# Nanobody mutations against a Flexivirga DUF3024 protein

Target, a DUF3024 domain-containing protein from Flexivirga: MVWRRKIPETDVARLQRWCDSKVPPGARHEVRIEYHIRGAFVTLCESRPHWSGDGGWTHRKFFQLRYYEDERQWGLYYYKPYTDRWGRYARGGVHSGSMVQMLEEVDFNSGRIFSDRF

Starting nanobody: QLQLVETGGGLVKPGGSLRLSCVVSGFPVRYATMAWVRQAPGKELEWVSSIGGLFGNRYYEDSVKGRFTISTDNAKNTLYLQMSSLKPEDTAVYYCARARGYGPFSVRGLDHWGQGTQVTVSS

Backbone model:
Amino acid sequence: MVWRRKIPETDVARLQRWCDSKVPPGARHEVRIEYHIRGAFVTLCESRPHWSGDGGWTHRKFFQLRYYEDERQWGLYYYKPYTDRWGRYARGGVHSGSMVQMLEEVDFNSGRIFSDRF
Amino acid sequence: QLQLVETGGGLVKPGGSLRLSCVVSGFPVRYATMAWVRQAPGKELEWVSSIGGLFGNRYYEDSVKGRFTISTDNAKNTLYLQMSSLKPEDTAVYYCARARGYGPFSVRGLDHWGQGTQVTVSS
């Protein structure tokens, strides 16, 4: 946690609120949207209980936010499961902005880029 | 009270189409991984298709890819299986089920089942 302060705390709060908005409290025992912060990188996962019922959870990456401190802007990346790599999201030339703008792009495009967990 | 009820089975000629429905009560299908499973006469249960994730990821066993489409209607809390280009080998009782987590794309990890609906593909 030493480098957690590379990103704005207000953006972390916005992200947490966004994650919470995706799953009502009554459904969180079945599915969650979670995030992990490492430096300026925020990785978002969908998480579900392991199918075996062993008390564990399975986490599937679906997008990543990267903070550009000098520009005070976020970039958005989508996960490529077959190669275990990240691709830069750049729909219509829109590829950086505020945390709110990036999360709006995810909401708008979730059925196209972020739903390819085929 | 969790309940899954399949409908839409019947007799159809080879090459024909059917749409199976599974009306779900007791939980929202939107937040679960849902599956179709079938059992042909004298055979073991076979996983057919699943739909899951908040963004609707869809999975199919190889023999039905391109012929079957899984979907949900969240407003009606209903799971569908659209079957096209049906073959005699598709004859089976079809079950709607809920998977724990993401499921292993098999009958293991399915914790709630419907009663089944018969599909018969015959000349």

The site included a strand carrying target E46 and R48, neighboring strand residues I33, R60 and F62, and loops around W51 and S115. All three of the nanobody's complementarity-determining regions (CDRs) reached it. Numbering is sequential along each chain and follows no antibody scheme.

All structures and binding outcomes here were predicted by a model, and none was measured. Each variant carried one binder mutation and was compared with the reference, the best design up to that point.

## 1. G103D

G103 in CDR3 only grazed target W51. With aspartate there, the modelled interaction became weaker, and the starting design remained the reference. The variant could not be placed reliably. A charged side chain may have been awkward beside the indole ring, or the loop may have needed glycine's flexibility.

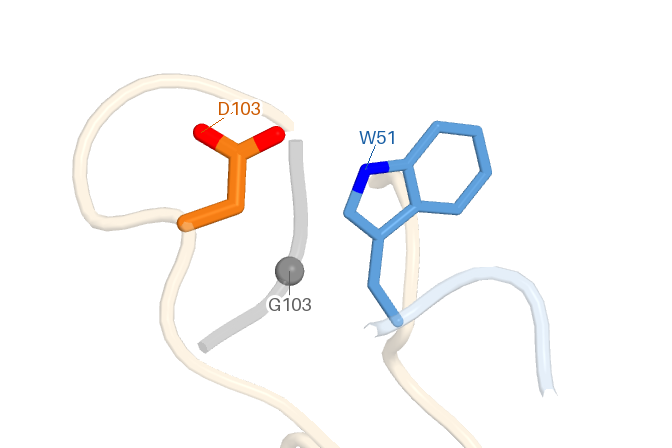
G103D beside target W51, with the old residue in gray, the new one in orange and the target in blue. Here and below, any dashes link polar atoms that lie close in one sampled model; only those that persist from model to model count as bonds in the text.

## 2. G52N

G52 in CDR2 had no consistent contact with the target. The asparagine variant was predicted to bind more tightly and became the reference. N52 lightly touched target R48 and R60. A polar amide could suit that pair of arginines, although such faint contacts did not fully explain the gain.

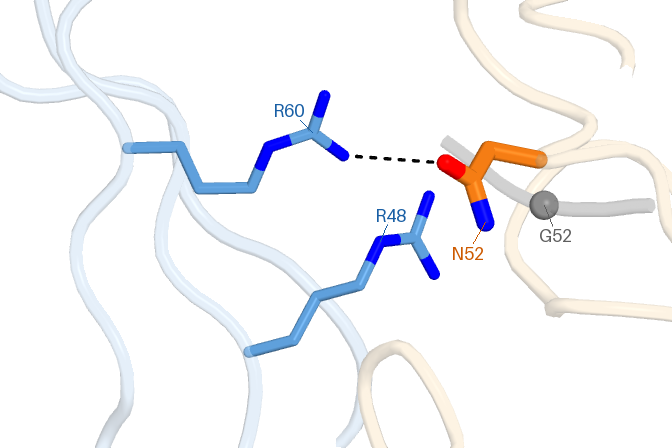
G52N with target R48 and R60.

## 3. G109A

G109 in CDR3 lay at the edge of target W51. Adding a methyl group was computed to be strongly unfavorable, and glycine was retained. No dependable pose emerged. Glycine allows tight spacing and backbone angles that are costly for alanine, and either could have mattered here.

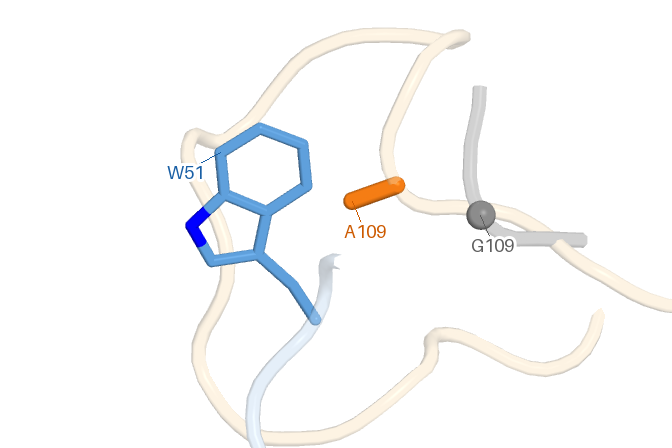
G109A next to target W51.

## 4. G101I

G101 in CDR3 brushed target R48 and P49. By the model, the isoleucine variant was far less likely to bind, so it was dropped. Its position on the target was uncertain. A bulky, β-branched residue may not have fit where the loop passed these target residues.

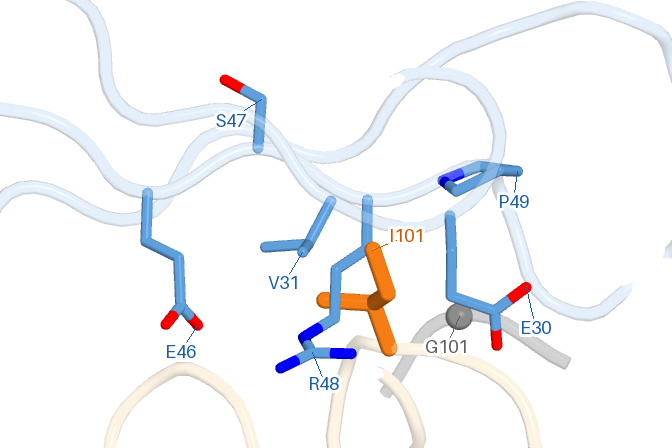
G101I overlaid on the reference pose, near target E30, V31 and E46 through P49.

## 5. R100G

R100 in CDR3 rested against target W51. Removing its side chain had a large negative predicted effect, and the reference stood. The model did not settle on a complex. Arginine can lie across tryptophan in a cation–π interaction, so glycine probably removed useful packing and may also have loosened the loop.

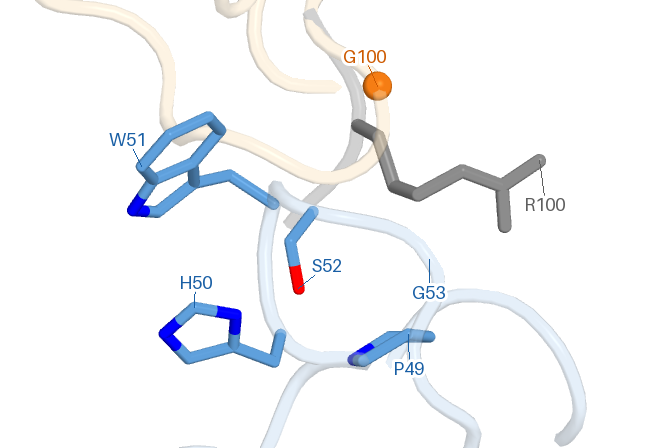
R100G overlaid on the reference pose, with target P49 through G53, including W51.

## 6. N57L

N57 in CDR2 made marginal contact with target F114 and S115. The leucine variant was predicted to bind more weakly and was not kept. L57 packed against target F114, while binder Y59 lost its contact with target F118. The new hydrophobic contact was not enough, perhaps because this position was better served by a side chain able to form hydrogen bonds.

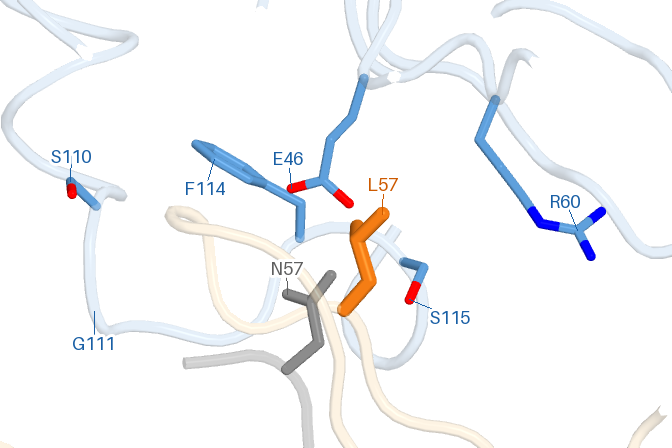
N57L with target E46, R60, S110, G111, F114 and S115.

## 7. A32K

A32 in CDR1 sat just within reach of target E30 and R48. Lysine made the modelled interaction much weaker, so alanine stayed. There was no trustworthy pose to inspect. Although lysine could in principle pair with the glutamate, its length and the nearby arginine may have worked against it.

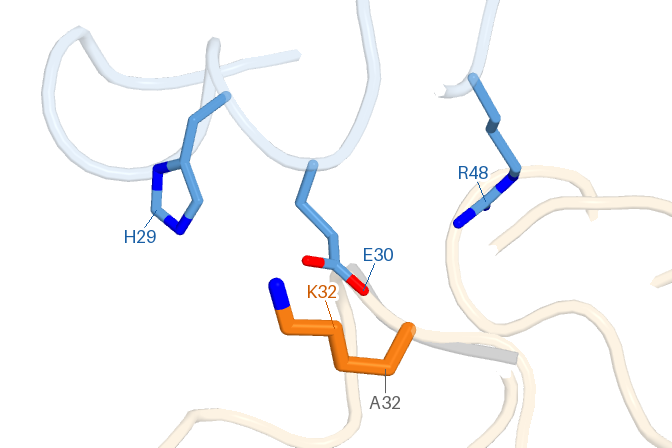
A32K superimposed on the reference pose, with target H29, E30 and R48.

## 8. L54R

L54 in CDR2 packed against target I33. The predicted effect of arginine was strongly negative, and the mutation was discarded. The binding geometry was left unresolved. A long, charged side chain was probably a poor replacement for leucine's fit against a nonpolar surface.

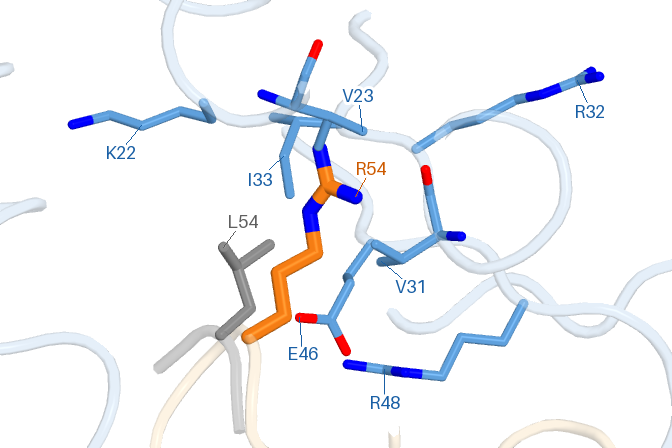
L54R superimposed on the reference pose, among target residues including K22, V31, I33 and R48.

## 9. F55Y

F55 in CDR2 leaned on target F62. With tyrosine, the nanobody was predicted to bind far more weakly, leaving the reference unchanged. The model could not position this variant with confidence. The only addition was a hydroxyl, which suggested that the ring had little spare room or that a polar tip was poorly accommodated.

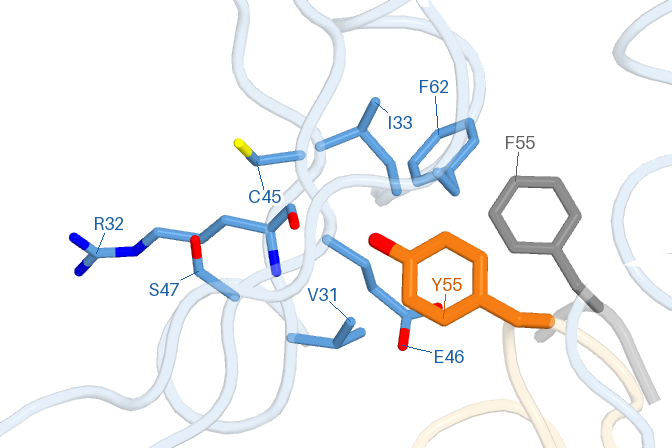
F55Y overlaid on the reference pose, near target residues including V31, I33, E46 and F62.

## 10. A32D

This variant put a negative charge at binder A32, which lightly touched target E30 and R48. Aspartate was computed to be highly unfavorable and was set aside. No reliable complex was obtained. Since both charges fared badly, the position probably needed something small and uncharged.

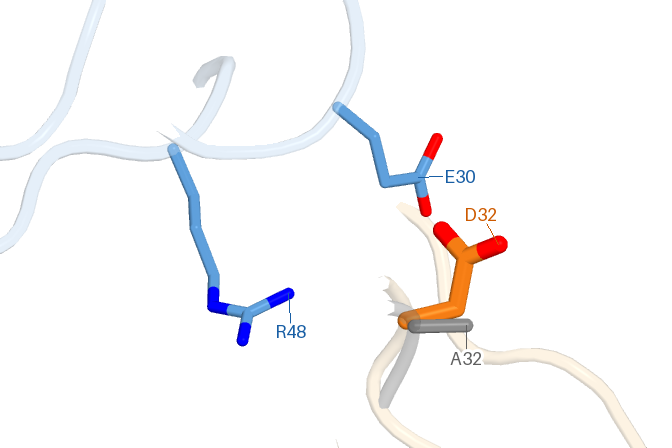
A32D overlaid on the reference pose, with target E30 and R48.

## 11. L54I

Binder L54, in contact with target I33, was exchanged for its isomer. The model rated the variant much less likely to bind, and leucine was kept. The pose was again uncertain. Isoleucine preserves size and hydrophobicity but branches closer to the backbone. Together with L54R, this suggested that the position depended on leucine's particular shape.

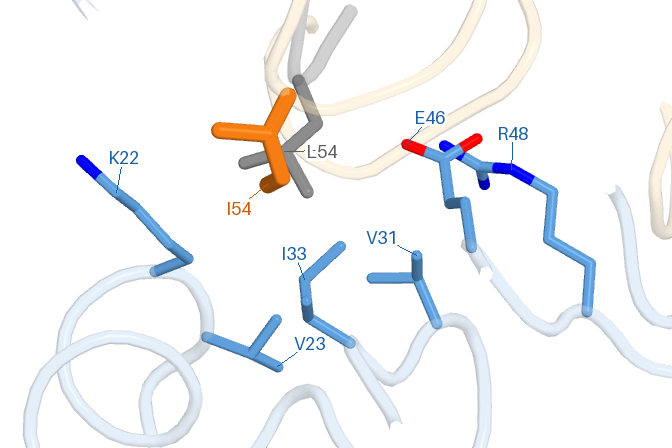
L54I with target K22, V23, V31, I33, E46 and R48.

## 12. T33N

T33 in CDR1 made only a glancing contact with target R48. The modelled interaction weakened sharply with asparagine, so the reference held. The variant had no well-defined placement, and the faint original contact did not explain so large a loss. Threonine may have helped support the nanobody's own loop structure.

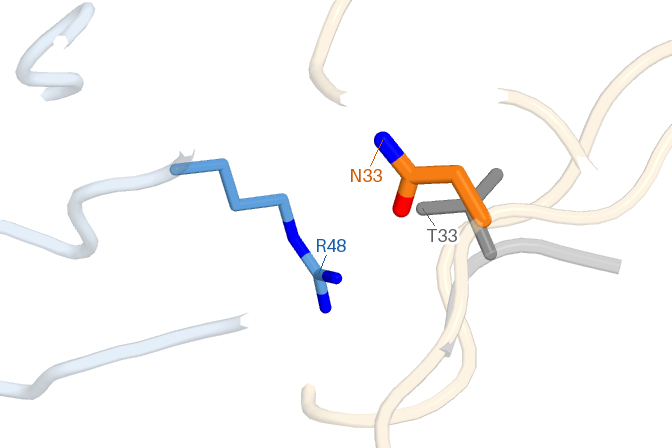
T33N beside target R48.

## 13. F55L

Binder F55, whose ring lay against target F62, was replaced with a smaller aliphatic residue. This variant was predicted to bind far more tightly, making G52N+F55L the reference.

L55 kept the contact with target F62, also packed against target E46 and S115, and formed a backbone-to-backbone hydrogen bond with target R117. Binder Y59 lost its packing on target F118, so that contact appeared dispensable. Leucine may have let CDR2 settle close enough for the backbones to pair. Limited room would also account for the opposite result with the larger tyrosine.

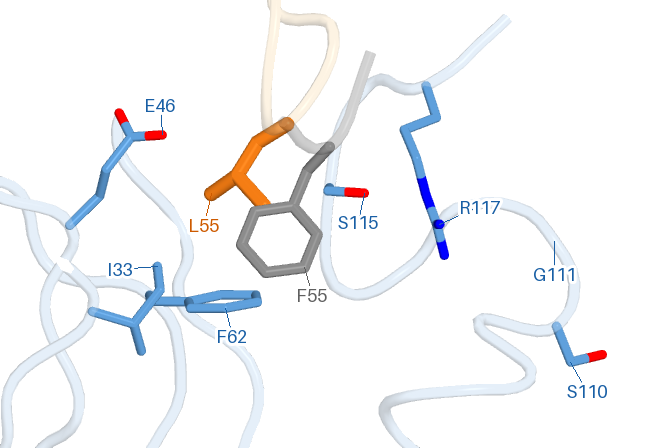
F55L with target I33, E46, F62, S110, G111, S115 and R117.

## 14. Y102H

Y102 in CDR3 hydrogen-bonded to both the side chain and backbone of target E46, and packed against target E46, R48, T58 and R60. Histidine had a negative predicted effect and was not carried forward.

H102 still hydrogen-bonded to target E46, added a bond to target T58, and contacted target S47, R48, T58, H59 and R60. However, the bond to the E46 backbone and the packing on that residue were gone. The shorter ring probably could not match tyrosine's reach, and its new neighbors did not make up the difference.

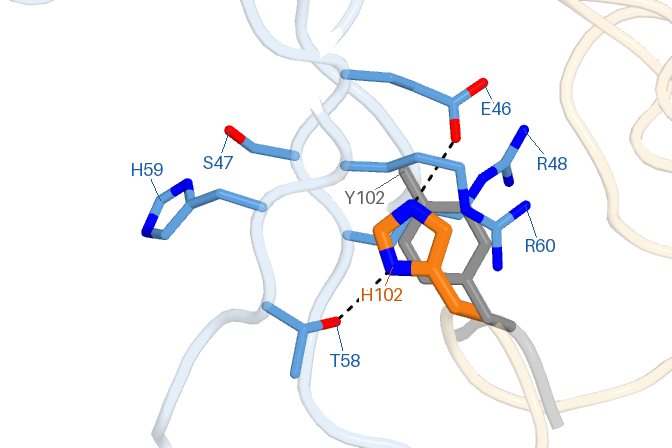
Y102H with target E46, S47, R48, T58, H59 and R60.

## 15. Y102R

Arginine next replaced binder Y102, which bonded to target E46 and lay against target R48, T58 and R60. The computed result was very unfavorable, and tyrosine remained. R102 retained only packing against target R48. Binder N52 gained a hydrogen bond to target E46, which did not compensate. Unlike histidine, arginine offered no aromatic ring, and its charge was probably unwelcome near two target arginines.

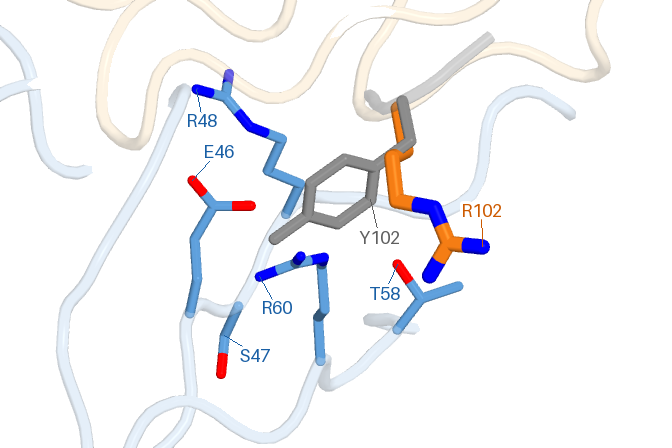
Y102R with target E46, S47, R48, T58 and R60.

## 16. P104G

P104 in CDR3 sat against target W51. The glycine variant was predicted to bind much more weakly and was rejected. G104 made no lasting target contact, and the nanobody shifted to a different pose. Proline likely supplied both a surface for the tryptophan and a restraint on the loop's shape.

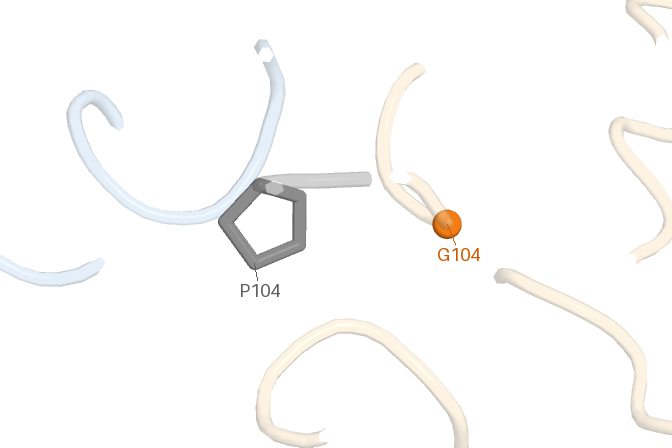
P104G with the reference binder laid onto the variant's pose, where no target residue is near enough to be drawn.

## Final design and target preferences

The best design was G52N+F55L: QLQLVETGGGLVKPGGSLRLSCVVSGFPVRYATMAWVRQAPGKELEWVSSINGLLGNRYYEDSVKGRFTISTDNAKNTLYLQMSSLKPEDTAVYYCARARGYGPFSVRGLDHWGQGTQVTVSS

It was predicted to bind far more tightly than the starting nanobody, although the model was only moderately confident in its interface.

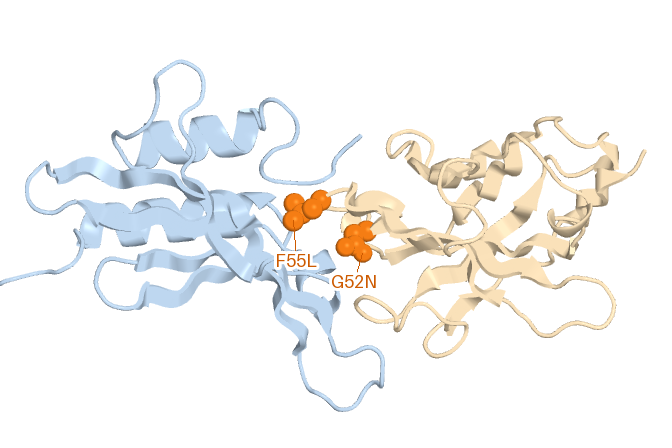
The whole final complex, with the target in pale blue, the binder in pale orange and the side chains of binder N52 and L55 as orange spheres.

In CDR3, the predictions favored tyrosine at binder position 102, long enough to bond with both the side chain and backbone of target E46. They also favored keeping binder R100 and P104 against target W51. Binder R108 shared that tryptophan, binder Y31 covered target P24, A27 and V31, and binder Y59 bonded to target R60, but these three were never varied.

In CDR2, the model preferred two leucines: L54 against target V31 and I33, and L55 against target F62 with its backbone paired to target R117. Asparagine was favored on either side, at binder positions 52 and 57, with N57 hydrogen-bonding to target D116 in the final complex.

The predictions argued against charge at binder positions 32 and 54, β-branching at 54, an aromatic ring at 55 and arginine at 102. They also favored leaving binder T33, G101, G103 and G109 alone. Each hardly touched the target, yet the one replacement tried at each weakened predicted binding, so sparse contact was a poor guide to where a larger side chain could go.